# Reading a nanobody interface on a thermonuclease family protein

The surface this nanobody covers is a short β-strand and the face of a neighbouring helix on a thermonuclease family protein from a Gammaproteobacteria bacterium. All structures and binding effects here are computed estimates, and only experiments could confirm them.

Target sequence: MCTVAGHLPGRVVRVLDGDRIVIDQRGVQTQVALAGIDAPELNQPWGQTAAAELYRTLGGAFVVVETATGNRNGVYGRIVFESRDIALDLLRLGLAWSTEPRDPGDARPHPYNVAEESARAARRGLWSDPTPIPPWEWRRHGPDAAD

Starting nanobody sequence: QVQLVESGGGLVQAGGSLRLSCAASGRTLGLVTRGWFRQAPGKEREIVGAINWFNGNTYYADSVRGRVTISRDYAQNTVYLQMNSLKPEDTAVYYCAAKNGFEFELPTEPEDYDYWGQGTQVTVSS

The predicted pose of the binder on its target:
Amino acid sequence: MCTVAGHLPGRVVRVLDGDRIVIDQRGVQTQVALAGIDAPELNQPWGQTAAAELYRTLGGAFVVVETATGNRNGVYGRIVFESRDIALDLLRLGLAWSTEPRDPGDARPHPYNVAEESARAARRGLWSDPTPIPPWEWRRHGPDAAD
Amino acid sequence: QVQLVESGGGLVQAGGSLRLSCAASGRTLGLVTRGWFRQAPGKEREIVGAINWFNGNTYYADSVRGRVTISRDYAQNTVYLQMNSLKPEDTAVYYCAAKNGFEFELPTEPEDYDYWGQGTQVTVSS
């Protein structure tokens, strides 16, 4: 069960990659991962592009993160900025994978899964690559992987 | 593979103007911060100014504020340093630098920058 547990305000001071940022509130910095997506790693194809798009979109803005869960390393959350769900926008552009559960018989799939399918059908972003490697496979078998 | 190449240095009389260019090539998308540094003989390398490639925000060191302008040309992947009202104390080797990473503050210390050009000499005569 994933529910918004709280609100964490802050100014975006850094983009770490296509799905992680750092916000600052009065000198306290918190790493925030966009819930429901997994973007390519920075050293992975499309990783720099996804990070650049997130950077351009947020523009050092003050945001309120709708936190779902957190731990001592950071929080997972949703960011709506200027009336747009940021994770959803990345999915529509083909700059991330949805990590939301899929049920092939579901009459109402999660909006993130719909957005990913739309980007696939349009061959946007990473879907223009005929065999894109998802980030979880990249982390397992890529340059930084352990054998 | 990032390469930064400065050009436009030379000899100029005091009160004159000069425009330096820094062309970037290679994997440059993550080079959000681009800057100009200079090093006079016997001195430490110091910042002249920096620009955020994406939003155009600039920083200028106090010693040059009001006399220099940093600008960018997206199509040429180039940043410029326009220097006016030049003084003999502006004589130095000028370096272009860039920092990899998506940060919004402009760092001012040489150790914060990841890539450097070879430098171009600017000499301002009395």

Residues are numbered sequentially along each chain, without an antibody numbering scheme. The target's strand presents Val12, Val13, Arg14 and Val15, with Gly59 and Gly60 nearby. Its helix presents Gln48, Thr49, Ala51, Ala52 and Tyr55. The nanobody reaches the helix with CDR1 and CDR2, while CDR3 spans both helix and strand.

Each mutant is compared with its parent, the best design up to that point.

## 1. Phe102Arg

Phe102Arg, in CDR3, is predicted to weaken binding greatly. The parent's ring lies against the target's Val15, Ala51, Ala52 and Tyr55, and its backbone hydrogen-bonds to the backbone of Val15. With arginine, no reliable binding arrangement emerges. A likely reason is that this nonpolar patch offers little compensation for taking a charge out of water.

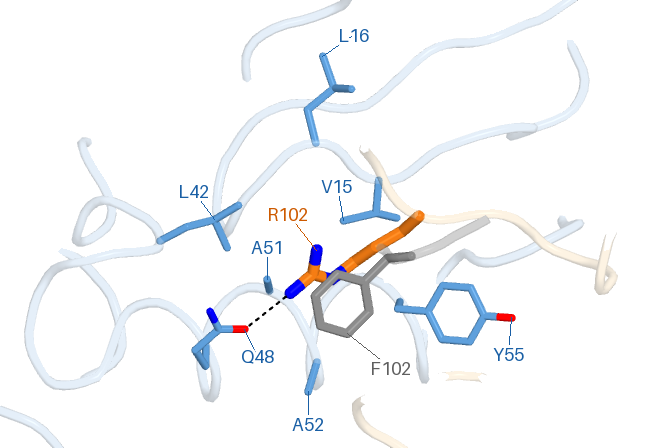
Phe102Arg near the target's Val15, Ala51, Ala52 and Tyr55, with the old side chain gray, the new one orange and target residues blue. These views use one predicted model apiece and draw its polar contacts as dashes; the text follows the consensus of the predictions, so the two can differ.

## 2. Phe102Gln

The Phe102Gln mutant also comes out far behind in the prediction, and its placement on the target is uncertain. Glutamine is neutral, so charge cannot be the whole problem. Its polar amide is probably a poor substitute for a broad ring against valine and alanines.

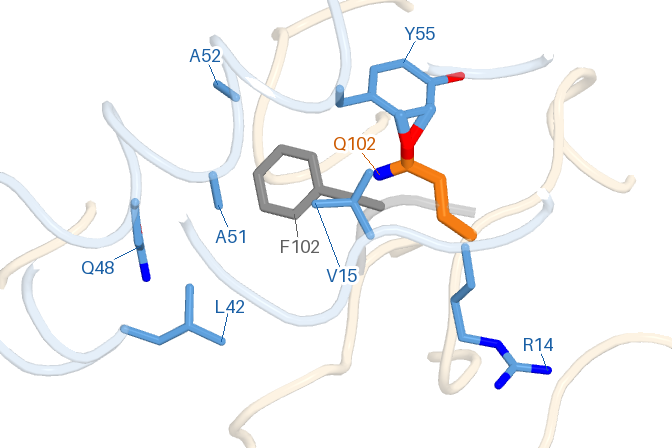
Phe102Gln with the target's Val15, Ala51, Ala52 and Tyr55.

## 3. Phe102Leu

Phe102Leu is predicted to be very harmful. Leucine keeps the position hydrophobic, yet the complex can no longer be modelled with confidence. Shape seems to matter too: a shorter, branched side chain may not bridge from the target's Val15 to its helix as the flat ring does.

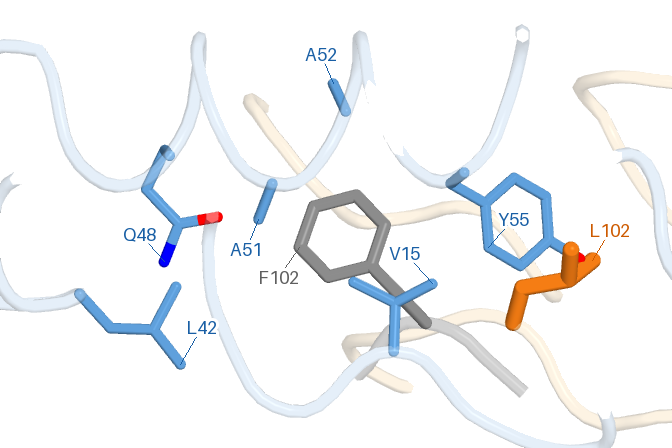
Phe102Leu laid onto the parent's pose, beside the target's Val15, Ala51, Ala52 and Tyr55.

## 4. Phe104Met

With Phe104Met, further along CDR3, the nanobody is expected to be a much weaker binder. The parent's phenylalanine contacts the target's Val12, Val13, Tyr55, Gly59 and Gly60, and makes a backbone-to-backbone hydrogen bond with Val13. Methionine yields no dependable complex. Though nonpolar, it is flexible and may be costly to hold in one conformation.

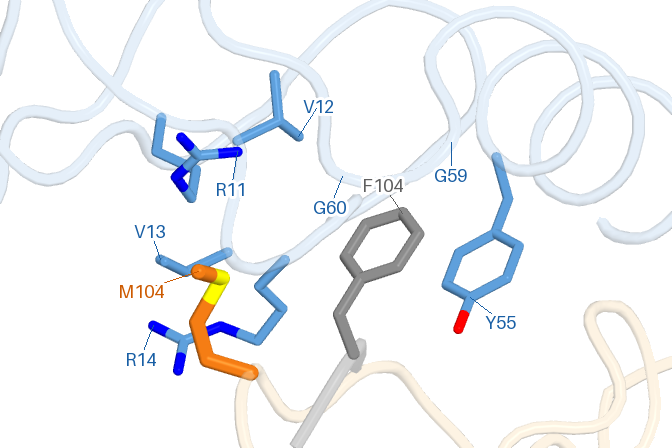
Phe104Met superimposed on the parent's pose, near the target's Val12, Val13, Tyr55 and Gly60.

## 5. Leu29Val

Leu29Val, in CDR1, falls far behind the parent in the prediction. Leucine rests on the target's helix at Gln48, Thr49 and Ala52, whereas the mutant has no well-defined position on the target. Valine is a carbon shorter and branches next to the backbone, so it may not reach the same surface.

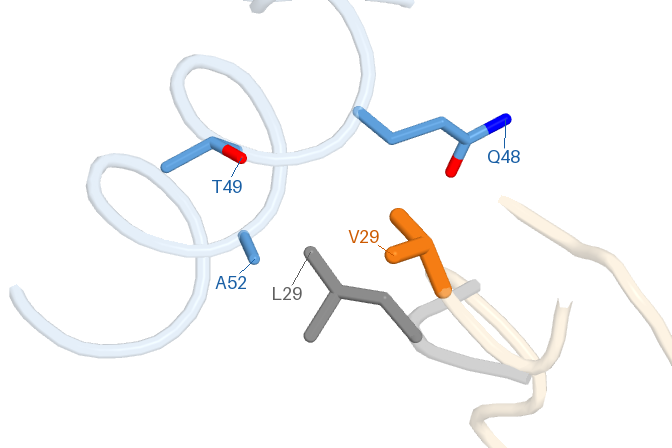
Leu29Val placed on the parent's pose, facing the target's Gln48, Thr49 and Ala52.

## 6. Leu29Asp

Leu29Asp is predicted to weaken binding sharply, again leaving the docking uncertain. Aspartate branches where leucine does but ends in a carboxylate. Although the target's Gln48 and Thr49 have polar groups, this spot appears to suit a nonpolar side chain of sufficient reach.

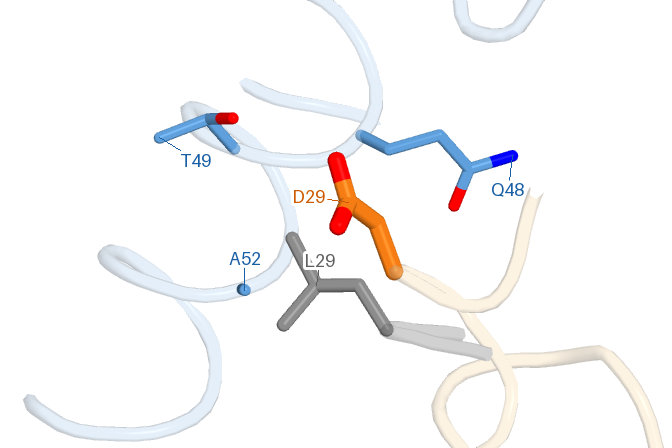
Leu29Asp with the target's Gln48, Thr49 and Ala52.

## 7. Phe102Ile and Phe104Ser

Together, Phe102Ile and Phe104Ser are predicted to be very harmful. Both CDR3 rings that cover the target's strand and Tyr55 are removed, and no trustworthy complex remains. Isoleucine changes the shape at one site and serine gives up nonpolar surface at the other, but their effects cannot be separated.

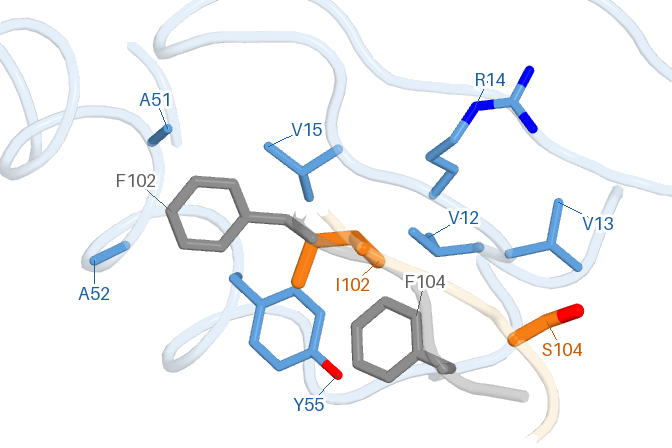
Phe102Ile and Phe104Ser laid onto the parent's pose, near the target's Val13, Val15 and Tyr55.

## 8. Asn52Leu

The CDR2 edit Asn52Leu is expected to give a far weaker binder. In the parent, the nanobody's Asn52 hydrogen-bonds to the target's Tyr55. Leucine is similar in size, but its side chain cannot form that bond, which may be why the mutant fails to settle convincingly on the target.

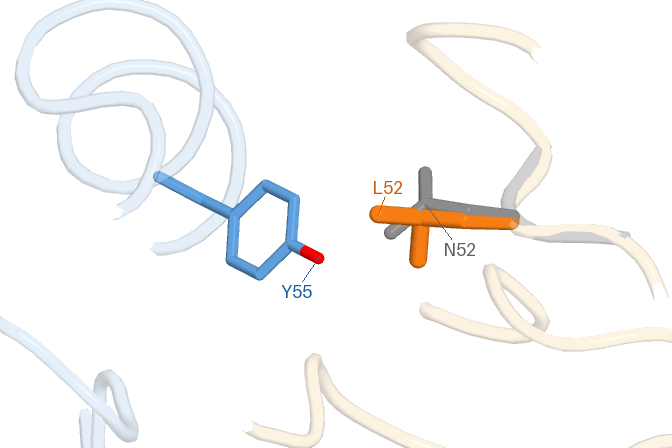
Asn52Leu superimposed on the parent's pose, beside the target's Tyr55.

## 9. Phe104Pro

Phe104Pro comes out behind in the prediction, though by less than the preceding mutants. Its binding geometry is unresolved. Proline lacks a backbone NH and restricts the chain, so it could disturb the pairing with the target's Val13 as well as removing the aromatic contacts.

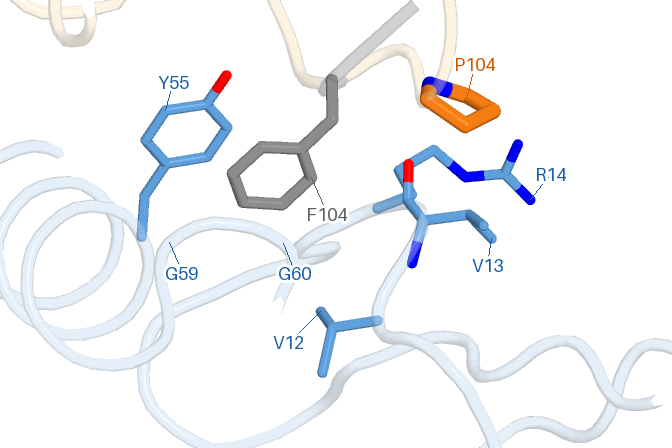
Phe104Pro placed on the parent's pose, near the target's Val12, Val13, Tyr55 and Gly60.

## 10. Phe104Leu

Phe104Leu is predicted to strengthen binding greatly, and this mutant becomes the parent. Leucine keeps the backbone hydrogen bond to the target's Val13 and sits against Val13 and Gly60, while the ring's contacts with Val12, Tyr55 and Gly59 disappear.

Those losses do not explain the gain. One possibility is that a compact hydrophobic side chain fits more comfortably beside the strand, without methionine's flexibility or proline's backbone constraint. Notice that the same exchange is predicted to be very harmful at position 102: a substitution has to be judged in its surroundings.

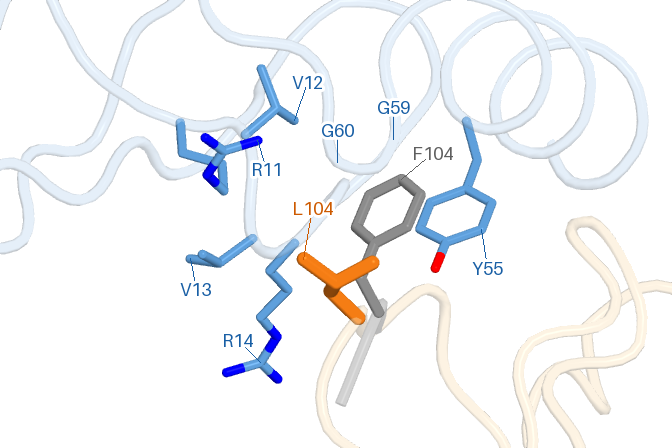
Phe104Leu with the target's Val12, Val13, Tyr55, Gly59 and Gly60.

## 11. Phe102Tyr

Phe102Tyr puts the mutant far behind its new parent in the prediction. Tyrosine retains the ring and adds only a hydroxyl, yet no convincing complex is found. The space among the target's Val15, Ala51, Ala52 and Tyr55 may lack either room or a hydrogen-bond partner for that group.

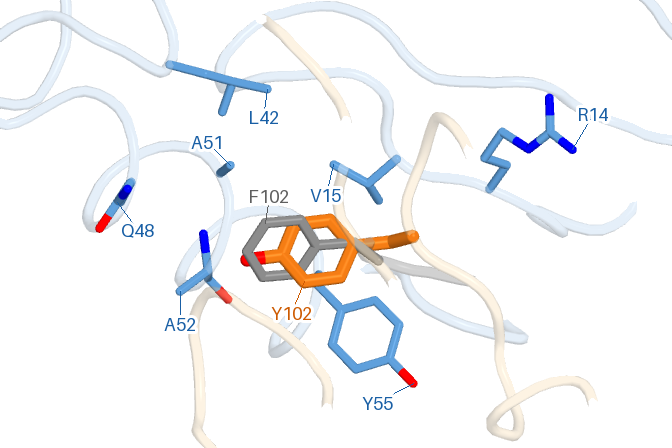
Phe102Tyr among the target's Val15, Ala51, Ala52 and Tyr55.

## 12. Arg27Leu and Gly30Ala

The CDR1 pair Arg27Leu and Gly30Ala is predicted to be helpful, and both edits are carried forward. Beforehand, each position only grazes the target's Gln48. Afterwards, Ala30 still brushes it, and Leu27 has no persistent contact with the target.

Direct contacts therefore say little about this result. Alanine has less backbone freedom than glycine and might steady the loop, while losing arginine changes the local charge. Neither edit can be credited alone.

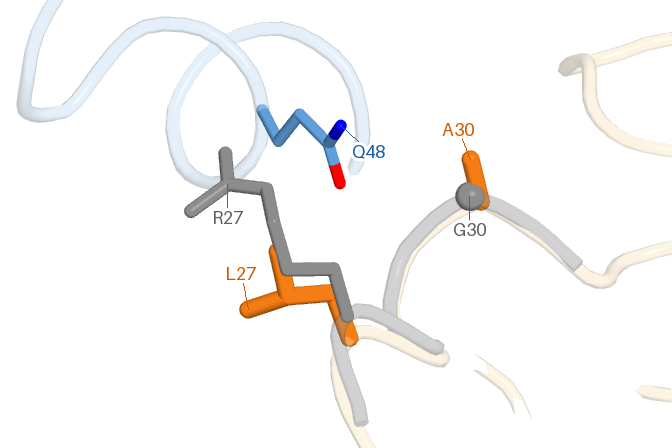
Arg27Leu and Gly30Ala with the target's Gln48.

## 13. Val32Arg

For Val32Arg, also in CDR1, the prediction is much weaker binding. Valine makes a nonpolar contact with the target's Tyr55, and the arginine mutant cannot be placed reliably. Arginine can interact well with aromatic rings, but here its length and charge probably fit poorly among the other nanobody residues surrounding the tyrosine.

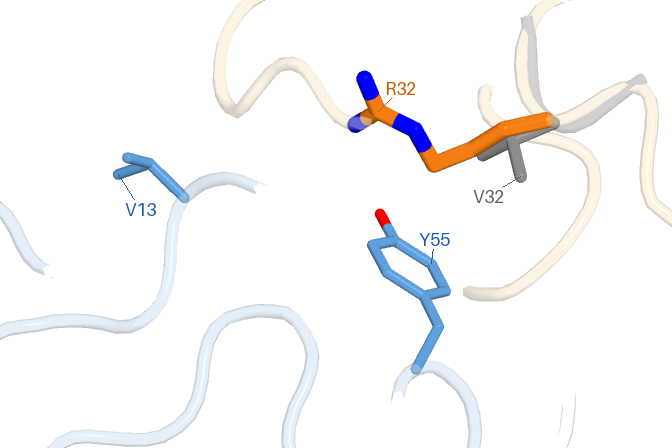
Val32Arg laid onto the parent's pose, near the target's Val13 and Tyr55.

## 14. Ala30Lys

Ala30Lys is expected to make a much weaker binder. Alanine only skims the target's Gln48, yet replacing it leaves the whole binding arrangement in doubt. So light a contact hardly accounts for the loss. A long, charged side chain may crowd the helix or alter the loop in a way that glycine and alanine do not.

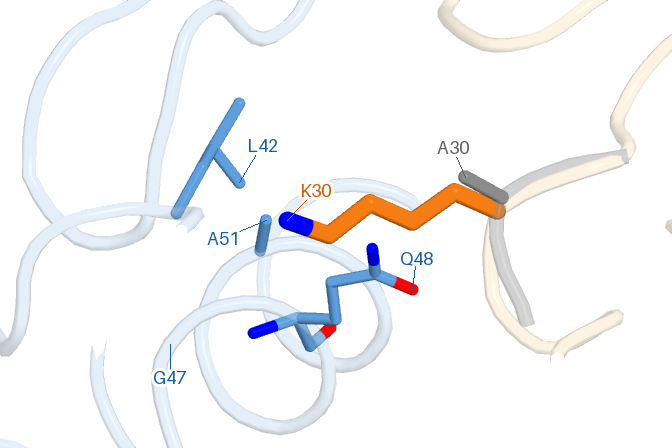
Ala30Lys superimposed on the parent's pose, near the target's Leu42, Gln48 and Ala51.

## 15. Asn52Ala

Asn52Ala is predicted to be very harmful, with no secure placement of the nanobody. Alanine is too small for crowding to be a likely cause. Like leucine at this position, it removes the side chain's ability to hydrogen-bond to the target's Tyr55, which suggests that this bond matters.

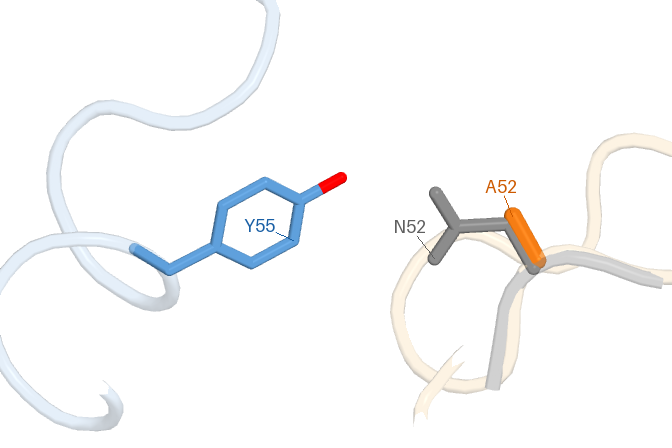
The nanobody's Asn52Ala placed on the parent's pose, beside the target's Tyr55.

## 16. Val32Met and Phe102Tyr

Combining Val32Met with Phe102Tyr leaves the mutant far behind in the prediction. Both original residues touch the target's Tyr55, and the new contacts cannot be established. Phe102Tyr alone is already predicted to be very harmful in an earlier parent, so we learn only that the longer methionine does not rescue it.

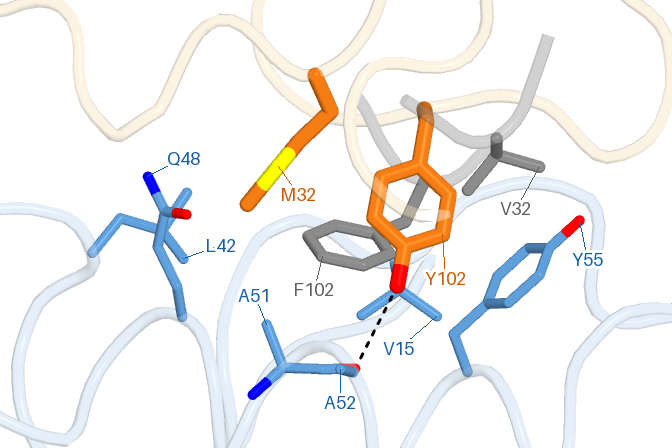
Phe102Tyr and Val32Met with the target's Val15, Ala51, Ala52 and Tyr55.

## 17. Leu29Val and Phe102Met

Leu29Val with Phe102Met is predicted to weaken binding severely. In this parent, Leu29 lies against the target's Gln48 and Thr49, and Phe102 still bridges strand and helix. The mutant shortens the first side chain and replaces the ring with a flexible chain, giving no dependable model. Since Leu29Val also fares very poorly alone, methionine's own effect remains open.

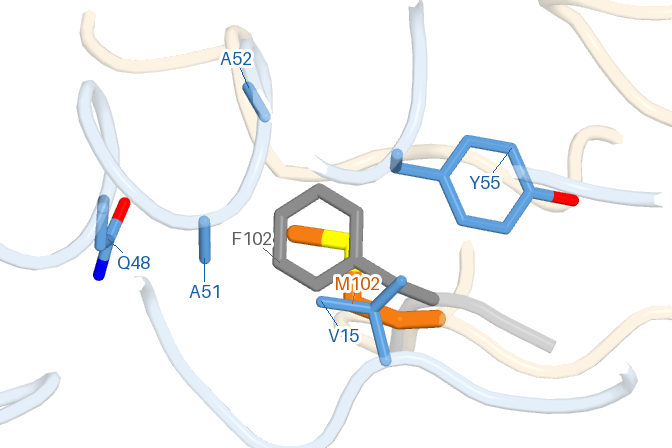
Phe102Met laid onto the parent's pose, near the target's Val15, Ala51, Ala52 and Tyr55.

## 18. Phe54Tyr

Phe54Tyr, in CDR2, comes out ahead in the prediction and is kept. The ring stays against the target's Ala52 and Tyr55 but loses its contact with Arg56. Elsewhere, the nanobody's Ala30 gains a hydrogen bond from its backbone to the target's Gln48.

No hydrogen bond to the target appears for the new hydroxyl, so the benefit may be indirect, through a small shift in how the nanobody sits. This site apparently accommodates a hydroxyl that position 102 does not.

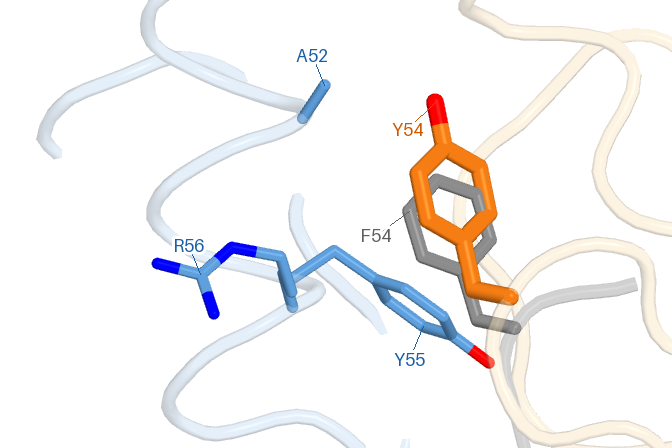
Phe54Tyr with the target's Ala52, Tyr55 and Arg56.

## The final design

The best design carries Arg27Leu, Gly30Ala, Phe54Tyr and Phe104Leu. It is expected to be a much stronger binder than the starting nanobody, and its interface is modelled with confidence.

Final nanobody sequence: QVQLVESGGGLVQAGGSLRLSCAASGLTLALVTRGWFRQAPGKEREIVGAINWYNGNTYYADSVRGRVTISRDYAQNTVYLQMNSLKPEDTAVYYCAAKNGFELELPTEPEDYDYWGQGTQVTVSS

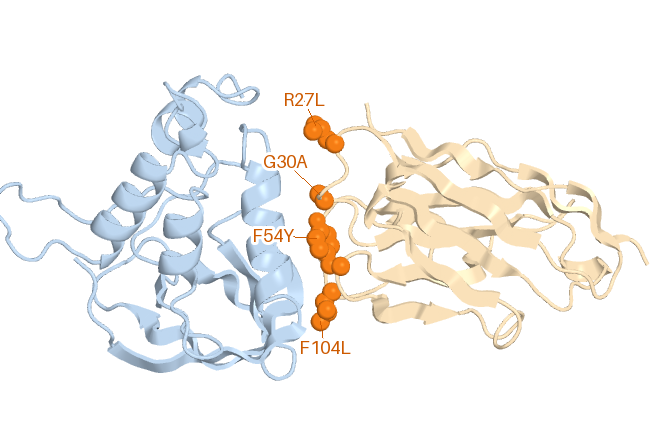
The whole final complex, with the target pale blue, the nanobody pale orange and side chains that differ from the start as orange spheres.

## What this target wants from a binder

The predictions favor a CDR3 that pairs with the target's strand, through backbone hydrogen bonds from position 102 to Val15 and from position 104 to Val13. Position 102 does best with phenylalanine, spanning strand and helix, and position 104 with a compact leucine against Val13 and Gly60. Between them, the nanobody's Glu103 lies against the target's Arg14 and hydrogen-bonds through its backbone to Tyr55, although its side chain remains untested.

Around the target's Tyr55, the favored nanobody residues are a small nonpolar valine at 32, a hydrogen-bonding asparagine at 52 and an aromatic ring at 54, preferably tyrosine. Near the target's Gln48, the predictions favor leucine at 29 and a small residue at 30, with Ala30 and Leu27 supported only as a pair.

They disfavor charged replacements at 29, 30, 32 and 102, loss of the amide at 52, and methionine or proline at 104. Even mild-looking edits, such as valine at 29 or leucine or tyrosine at 102, are best avoided, since the modelled interface appears to need the right shape as well as the right polarity.